Student: The target is an HPt domain-containing protein from Herbaspirillum, and the binder is an 89-residue minibinder. How does the starting design sit on it?
Target sequence: MMPRYQHINPAVLLDAAGQDIPTFLELSATFLDIAPPMYERLHHAIAAGQAADVTLQSHSLKGTVALIGADQLATMLGRIEALSRTASLGEIHALWADLAQVYKETIAEVHLSIRHFQKSAGCSDDSRAG
Starting binder: QRRRRFLRRLLRQAQEFIEQRIKLIRKLFKVLARVIARNIARGQFRHIEDIIRRFAKILARAFYSALDFFYFLAIQLIQYDIEEARRQR

Predicted starting complex, target first:
Amino acid sequence: MMPRYQHINPAVLLDAAGQDIPTFLELSATFLDIAPPMYERLHHAIAAGQAADVTLQSHSLKGTVALIGADQLATMLGRIEALSRTASLGEIHALWADLAQVYKETIAEVHLSIRHFQKSAGCSDDSRAG
Amino acid sequence: QRRRRFLRRLLRQAQEFIEQRIKLIRKLFKVLARVIARNIARGQFRHIEDIIRRFAKILARAFYSALDFFYFLAIQLIQYDIEEARRQR
Repeated sequence: MMPRYQHINPAVLLDAAGQDIPTFLELSATFLDIAPPMYERLHHAIAAGQAADVTLQSHSLKGTVALIGADQLATMLGRIEALSRTASLGEIHALWADLAQVYKETIAEVHLSIRHFQKSAGCSDDSRAG
Repeated sequence: QRRRRFLRRLLRQAQEFIEQRIKLIRKLFKVLARVIARNIARGQFRHIEDIIRRFAKILARAFYSALDFFYFLAIQLIQYDIEEARRQR
């Protein structure tokens, strides 16, 4: 049974993978490798009050979360990006708790999708180096 | 002079962004190489063209992030100049 996802859309990455489960799993692992450092840089930029850096980091993460169909998170990052252009740092801080929660749940759902599709793949395992 | 410090800061952010994109591209090439090797081992040569076509779309998106970055550099510079003009008023 396919889990019910609130924050991601695995069909986006499956389409990119040509419905190949081992490829989907590798692309999902790639997302988990690159997104958390980007999230932490955004958090740091907000805490440091650097509006231009917030613009850059929110835009970068927005493009990355699109790979997994995370539409709500992408929308929230777009709002952070727009607010940073007018240096509306107070409003950015006000939105951060909600964004952080959605991000955490998004990451959890990526892990859930990996476990689900690993069961579907049976013995397939593309995580081996070389 | 103040503008030079702003540009230097922007270029440092650019370097970090580009490094993120290079890491992604490297990992995507590793995935592609493994997928191709798997299909060659199985004698499934017809699938390789489709695999390359699908990965080309993913790689193109990764490369478009560099073009997107140049666009953001221009926007940040324009915003800096607008704000500087406001402060001088």

Tutor: It lays two helices against the target. On helix 1, binder residues from Q13 to R38 make the contacts, and many are polar: K27 forms a salt bridge with target D33, R34 with target E26, R38 with target D20, and E16 with target R41. On helix 2, contacts run from R54 to F72 and are more mixed, with I58 against target A16 and F72 against target T55 and R85. Keep in mind that the structures and the verdicts alike are a prediction model's reading of the interface, not laboratory results.

Student: The first candidate is K23E, on helix 1. K23 has no steady contact with the target. If K23E were made, would binding to the target suffer?

Tutor: No, it is predicted to hold steady, so the template stays as it is. E23 finds no steady target contact either, which probably explains the small effect of reversing its charge. Elsewhere, binder R38 picks up a salt bridge with target E26.

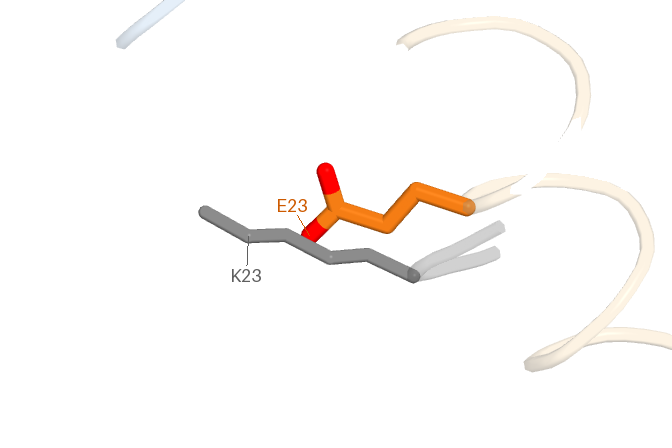
Close-up of K23E, with the old side chain in gray and the new one in orange; no target residue is close enough to be drawn. In every panel, a dashed line is a polar contact in that particular model; the discussion ignores those that don't recur across predictions.

Student: Next is Q79A, near the end of helix 2. Q79 also lacks a steady target contact. After Q79A, how well does this binder bind?

Tutor: Probably about as well as before, by the model's estimate, and the template is unchanged. A79 makes no steady contact. Shortening a side chain that was not engaged likely costs little.

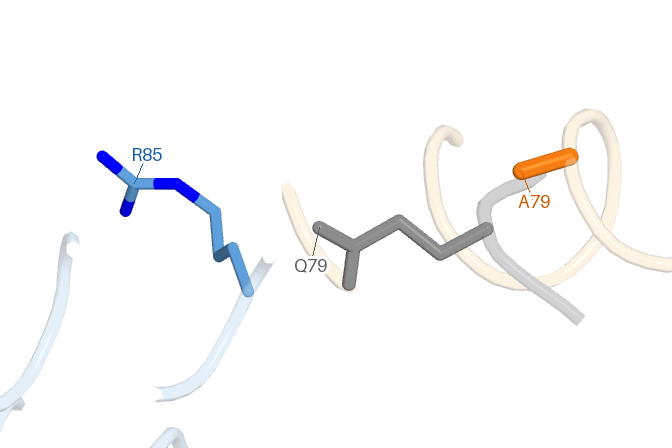
Close-up of Q79A, with target residue R85 in blue.

Student: Now I58T, on helix 2, where I58 rests against target A16. Is I58T a gain-of-affinity substitution?

Tutor: No, it is predicted to reduce affinity, and the template keeps I58. The model does not settle on a placement for this candidate, so there are no new contacts to read. Threonine is smaller and more polar than isoleucine, which may suit a nonpolar neighbor like A16 less well.

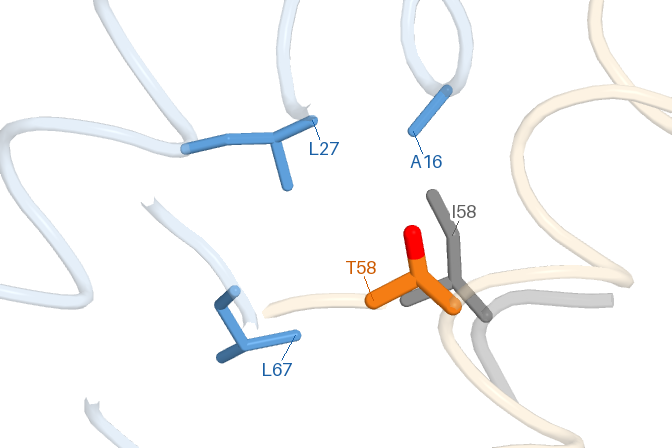
Close-up of I58T, with the variant laid onto the earlier design's pose and target residues A16, L27 and L67 shown.

Student: The next candidate pairs R9K with R34N, both on helix 1. R9 only grazes target Q50, while R34 holds a salt bridge with target E26. Should the pair go into the affinity-maturation round?

Tutor: Optional; predicted binding seems unaffected, and the template does not change. K9 has no steady contact and N34 merely grazes E26. However, binder R38 now forms a salt bridge with E26, which may make up for the charge lost at position 34.

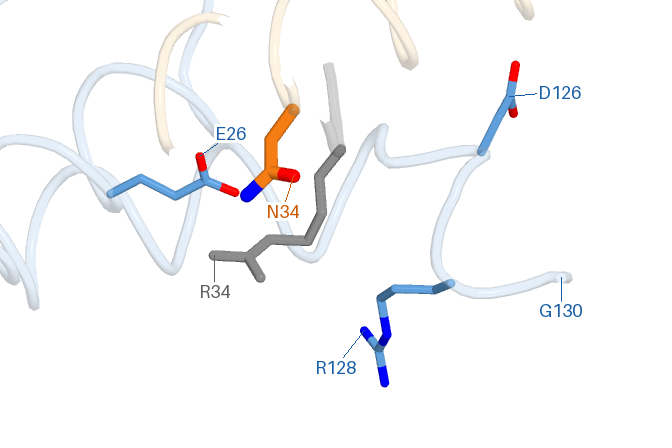
Close-up of R34N, with target residues E26, D126, R128 and G130 shown.

Student: Then I58K together with F72L, both on helix 2. I58 sits against target A16, and F72 against target T55 and R85. If both were made, would binding suffer?

Tutor: Yes, predicted binding would suffer, so neither is carried forward. Again the model gives no reliable placement for the new side chains. A charged lysine facing nonpolar A16 is a plausible problem, but the two substitutions came together and the blame can't be divided.

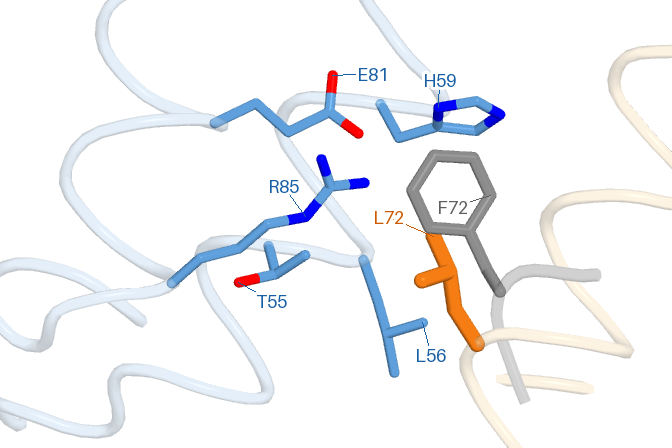
Close-up of F72L, with target residues T55, L56, H59, E81 and R85 shown.

Student: Consider K27R with F72I. K27 touches target T30 and D33 and has a salt bridge with D33; F72 still lies against T55 and R85. After both, how well does this binder bind?

Tutor: Probably better than before, the model suggests, and the pair enters the template. R27 hydrogen-bonds to T30 but gives up the D33 salt bridge, while I72 moves onto target L56 and H59. Elsewhere, binder R9 gains a salt bridge with target D53. Isoleucine against L56 is a sensible nonpolar match, though nothing here separates its share from that of R27.

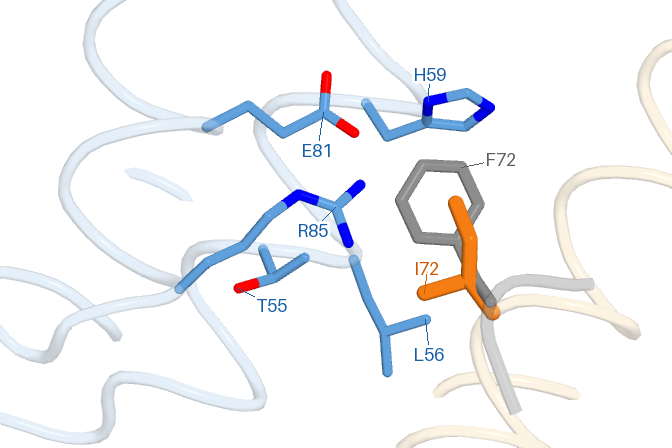
Close-up of F72I, with target residues T55, L56, H59, E81 and R85 shown.

Student: F55L comes next, on helix 2. F55 contacts target T23. Is it a gain-of-affinity substitution?

Tutor: No, affinity is predicted to be unchanged, and F55 stays in the template. L55 has only slight contact with target A16 and L27, while neighboring R54 now reaches A16. Both side chains are nonpolar, which may be all this position asks for.

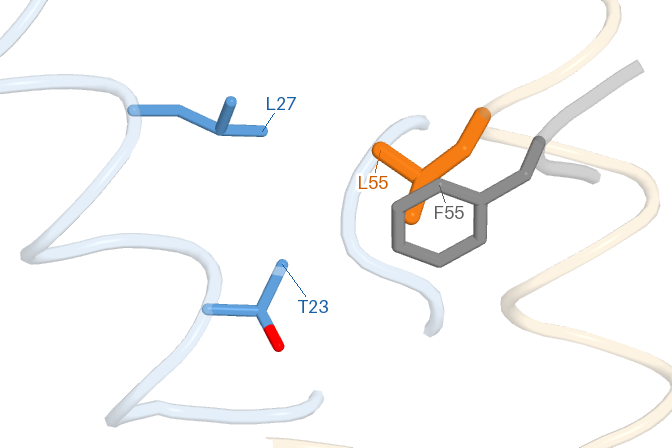
Close-up of F55L, with target residues T23 and L27 shown.

Student: What about Q76W, late in helix 2? Q76 lies against target A52 and L56, and its side chain hydrogen-bonds to the backbone of A52. Should Q76W go into the affinity-maturation round?

Tutor: No; it seems to undermine predicted binding by a large margin, and the template keeps Q76. The model offers no dependable placement for W76. Tryptophan is far bulkier than glutamine, so it may simply not fit here.

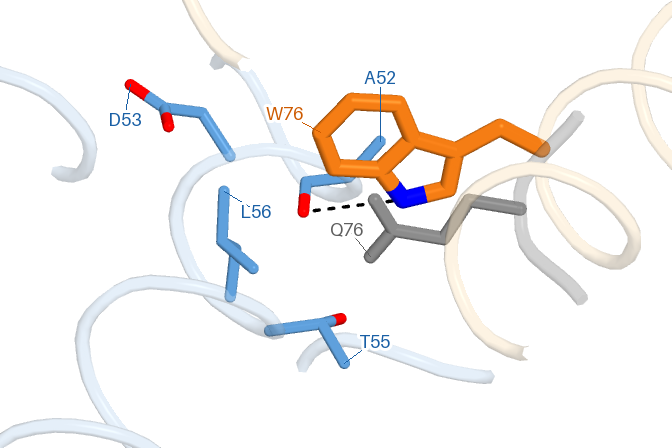
Close-up of Q76W, with target residues A52, D53, T55 and L56 shown.

Student: Now F17A, on helix 1. F17 sits against target S60. If F17A were made, would binding suffer?

Tutor: No, binding is predicted to improve, and A17 joins the template. Its own contacts are slight, with target Q57 and S60. Binder Q13 now hydrogen-bonds to target Q50 rather than Q57, and R21 to the backbone of S60, but R9 loses its salt bridge with D53. The contacts don't fully account for the gain; perhaps a small side chain suits this spot better than a large aromatic one.

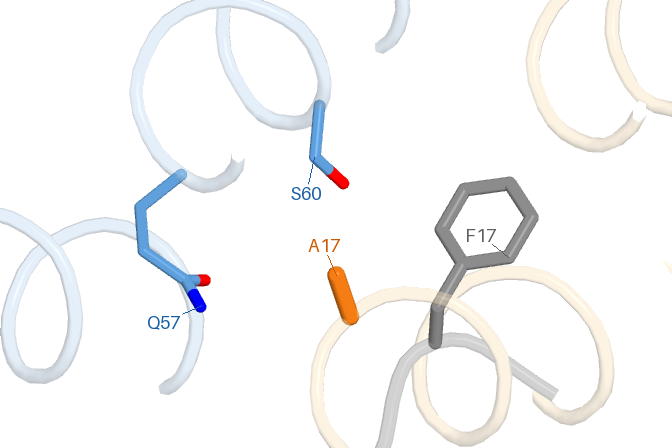
Close-up of F17A, with target residues Q57 and S60 shown.

Student: L10I is next, also on helix 1. L10 has light contact with target A52 and L56. After L10I, how well does this binder bind?

Tutor: Probably about as well as before, on the model's estimate, so the template keeps L10. I10 has the same light contacts. The two side chains are equally nonpolar and similar in size, so a small effect is unsurprising.

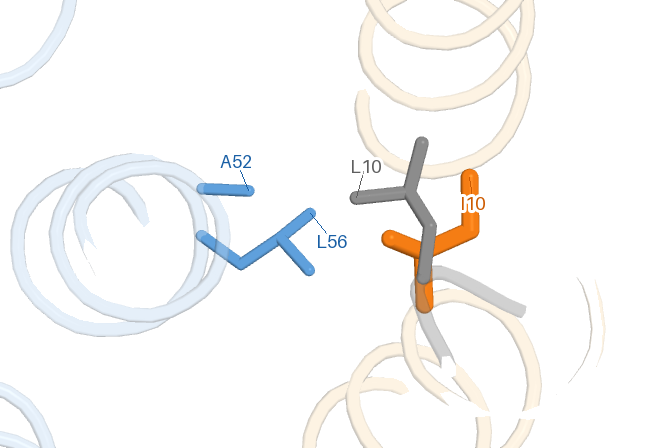
Close-up of L10I, with target residues A52 and L56 shown.

Student: Then Q20L with Q76L, one on each helix. Q20 lies against target M38 and R41; Q76 touches A52 and hydrogen-bonds to its backbone. Is this pair a gain of affinity?

Tutor: Yes, affinity is predicted to improve, and both leucines enter the template. L20 covers target P37 as well as M38 and R41, and L76 spreads over A52, T55 and L56. E16 trades its salt bridge with R41 for a hydrogen bond made by its own backbone. Greater nonpolar contact is the likely reason, but the pair shares the credit.

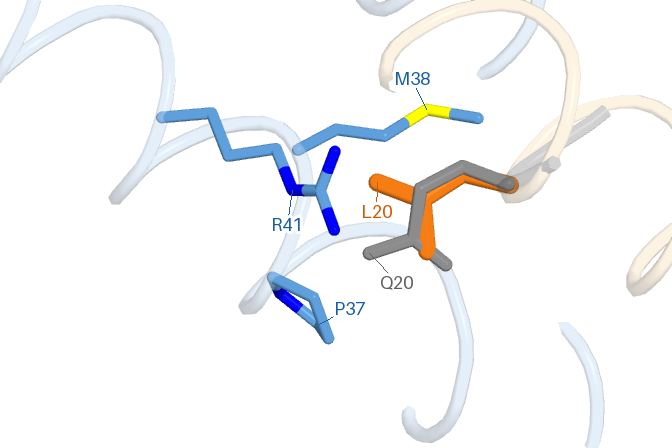
Close-up of Q20L, with target residues P37, M38 and R41 shown.

Student: Now V35L, on helix 1, where V35 meets target T23. Should it go into the affinity-maturation round?

Tutor: Yes; it seems to boost predicted binding, and L35 joins the template. L35 still meets T23 and now also touches target A17 and D20. Binder R42 gains a salt bridge with D20, and I58 reaches L27. Leucine's extra size probably helps it cover more of the target.

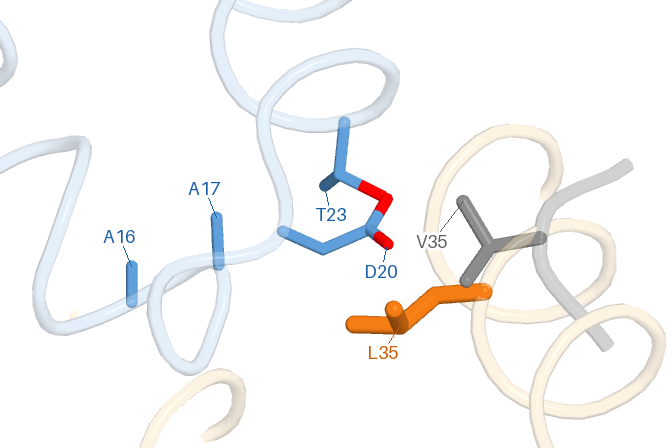
Close-up of V35L, with target residues A16, A17, D20 and T23 shown.

Student: The next candidate joins F6L and R38N, both on helix 1. F6 rests against target A52. R38 has salt bridges with target D20 and E26 and a hydrogen bond to T23. If both were made, would binding suffer?

Tutor: Yes, and by a large margin, according to the prediction; the template keeps F6 and R38. Neither L6 nor N38 has a steady target contact, and R42 also loses its salt bridge with D20. Asparagine carries no charge to pair with D20 or E26, a likely factor, though F6L may contribute too.

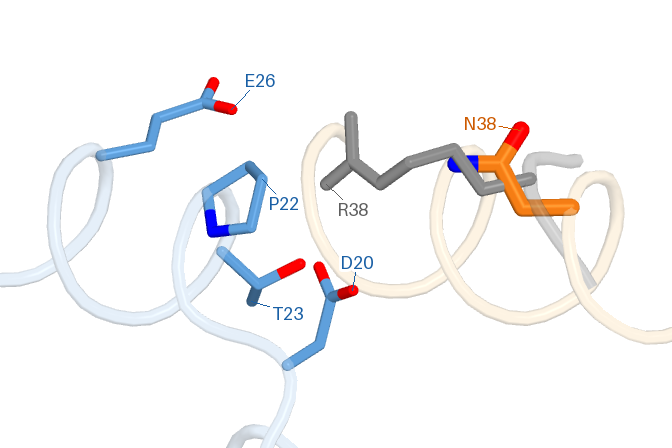
Close-up of R38N, with target residues D20, P22, T23 and E26 shown.

Student: L76D returns to helix 2. L76 covers target A52, T55 and L56. After L76D, how well does this binder bind?

Tutor: Probably less well than before, as modelled, so L76 stays. D76 touches only A52. A charged side chain is a poor match for nonpolar L56, which is the likely reason.

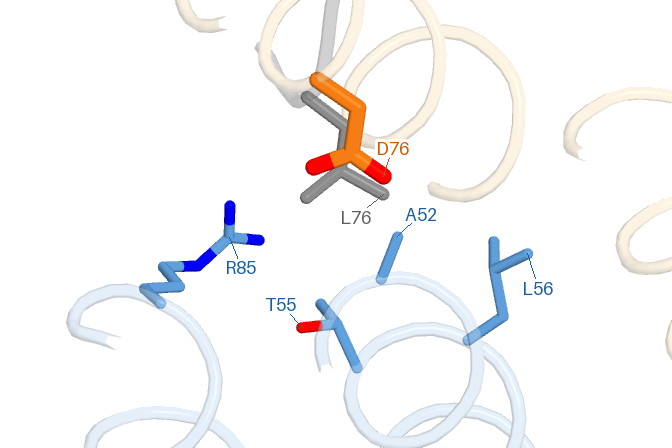
Close-up of L76D, with target residues A52, T55, L56 and R85 shown.

Student: Now L20Y with L35M, both on helix 1. L20 sits on target P37, M38 and R41; L35 on A17, D20 and T23. Is this pair a gain of affinity?

Tutor: No, it is predicted to reduce affinity, and the template keeps both leucines. Y20 touches the same three residues, while M35 loses D20 and binder I58 loses L27. That slimmer contact may matter, but the two effects can't be separated.

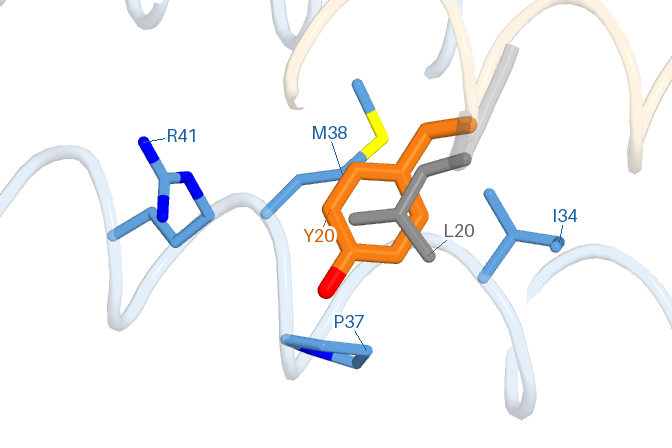
Close-up of L20Y, with target residues I34, P37, M38 and R41 shown.

Student: Consider A17P with L73H. A17, within helix 1, lightly touches target R41, L56, Q57 and S60; L73, on helix 2, lightly touches L56. Should they go into the affinity-maturation round?

Tutor: No; they seem to undermine predicted binding severely, and the template is unchanged. P17 and H73 still have only light contacts, but salt bridges from R38 to E26 and from R42 to D20 disappear. Proline tends to disrupt helices, so it is a likely culprit, though L73H is not cleared.

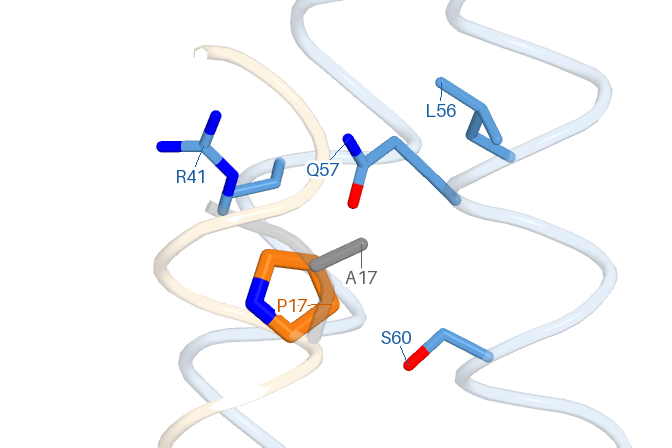
Close-up of A17P, with target residues R41, L56, Q57 and S60 shown.

Student: Q13I is next, on helix 1. Q13's side chain hydrogen-bonds to target Q50 and lies against D53, and its backbone hydrogen-bonds to Q57. If Q13I were made, would binding suffer?

Tutor: Yes, predicted binding would suffer, so Q13 stays. I13 touches D53 and L56, but both hydrogen bonds are gone. Isoleucine's side chain cannot hydrogen-bond, which probably suits these polar neighbors poorly.

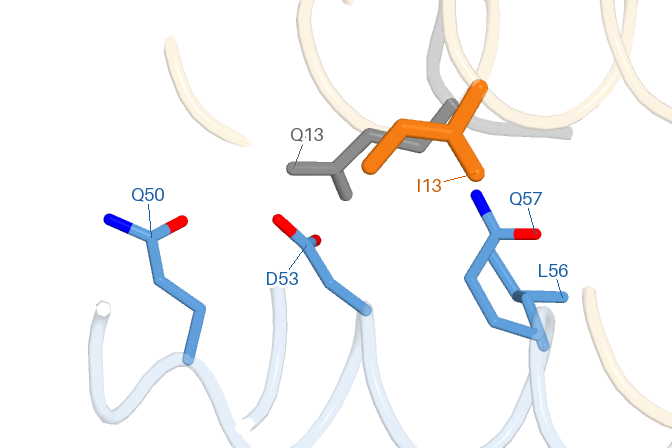
Close-up of Q13I, with target residues Q50, D53, L56 and Q57 shown.

Student: And R21Q, on helix 1? R21 hydrogen-bonds to the backbone of target S60 and to T64. After R21Q, how well does this binder bind?

Tutor: Probably better than before, in the model's view, and Q21 enters the template. Q21 simply rests against S60, with those hydrogen bonds gone, so the contacts don't explain the gain. One possibility is that arginine's charge had no acidic partner among its contacts.

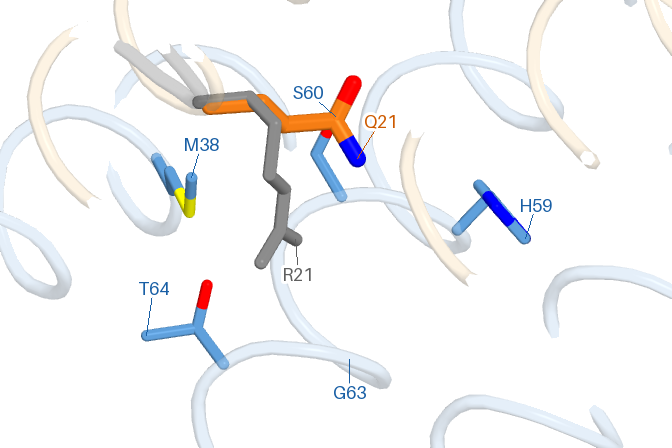
Close-up of R21Q, with target residues M38, H59, S60, G63 and T64 shown.

Student: So which design stands as the overall best?

Tutor: The template with R21Q, which also carries F17A, Q20L, K27R, V35L, F72I and Q76L. It is predicted to bind far better than the starting design.
Final binder: QRRRRFLRRLLRQAQEAIELQIKLIRRLFKVLARLIARNIARGQFRHIEDIIRRFAKILARAFYSALDFFYILAILLIQYDIEEARRQR

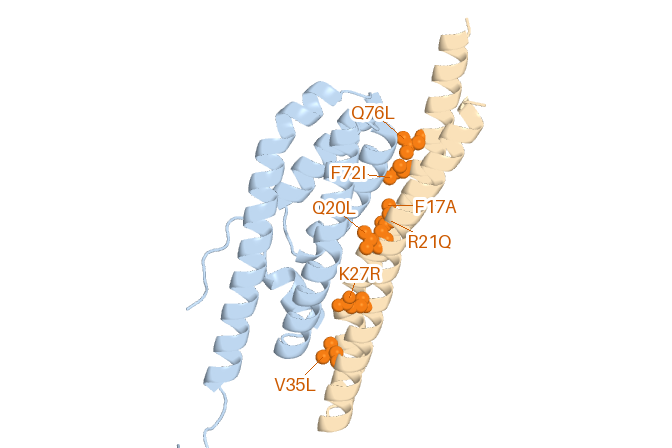
The whole final complex, with the target in pale blue, the binder in pale orange, and side chains that differ from the start as orange spheres.

Student: What does this target want from a binder?

Tutor: The predictions favor nonpolar side chains of moderate size where the target offers nonpolar surface. At position 35, leucine beats valine on its own. At 76, leucine sits over A52, T55 and L56; aspartate there is worse, and tryptophan is far worse than the original glutamine. Leucine at 20 covers P37, M38 and R41, though it arrived together with L76. Position 58 favors isoleucine, facing A16 and L27, over threonine.

Student: And the polar and charged positions?

Tutor: Keep glutamine at 13, near Q50 and D53, since isoleucine is predicted to be worse. Favor glutamine over arginine at 21, even though the reason is unclear. Basic residues suit the acidic patch: in the final model R38 pairs with D20 and E26, R34 with E26, R42 with D20, and R27 with D33. The case for R38 is suggestive rather than isolated, because R38N came with F6L, and R34N was tolerated in the starting design alongside R9K.

Student: What should be avoided?

Tutor: Avoid bulk at 17, where alanine beats phenylalanine, and be wary of proline there, though it was only modelled alongside L73H. Avoid charge at 76, and probably at 58. Position 72 stays open: isoleucine came in with K27R, and leucine was seen only beside I58K. Positions 10, 23, 55 and 79 tolerated the single changes made there, each in the template of its time, so they look like lower priorities.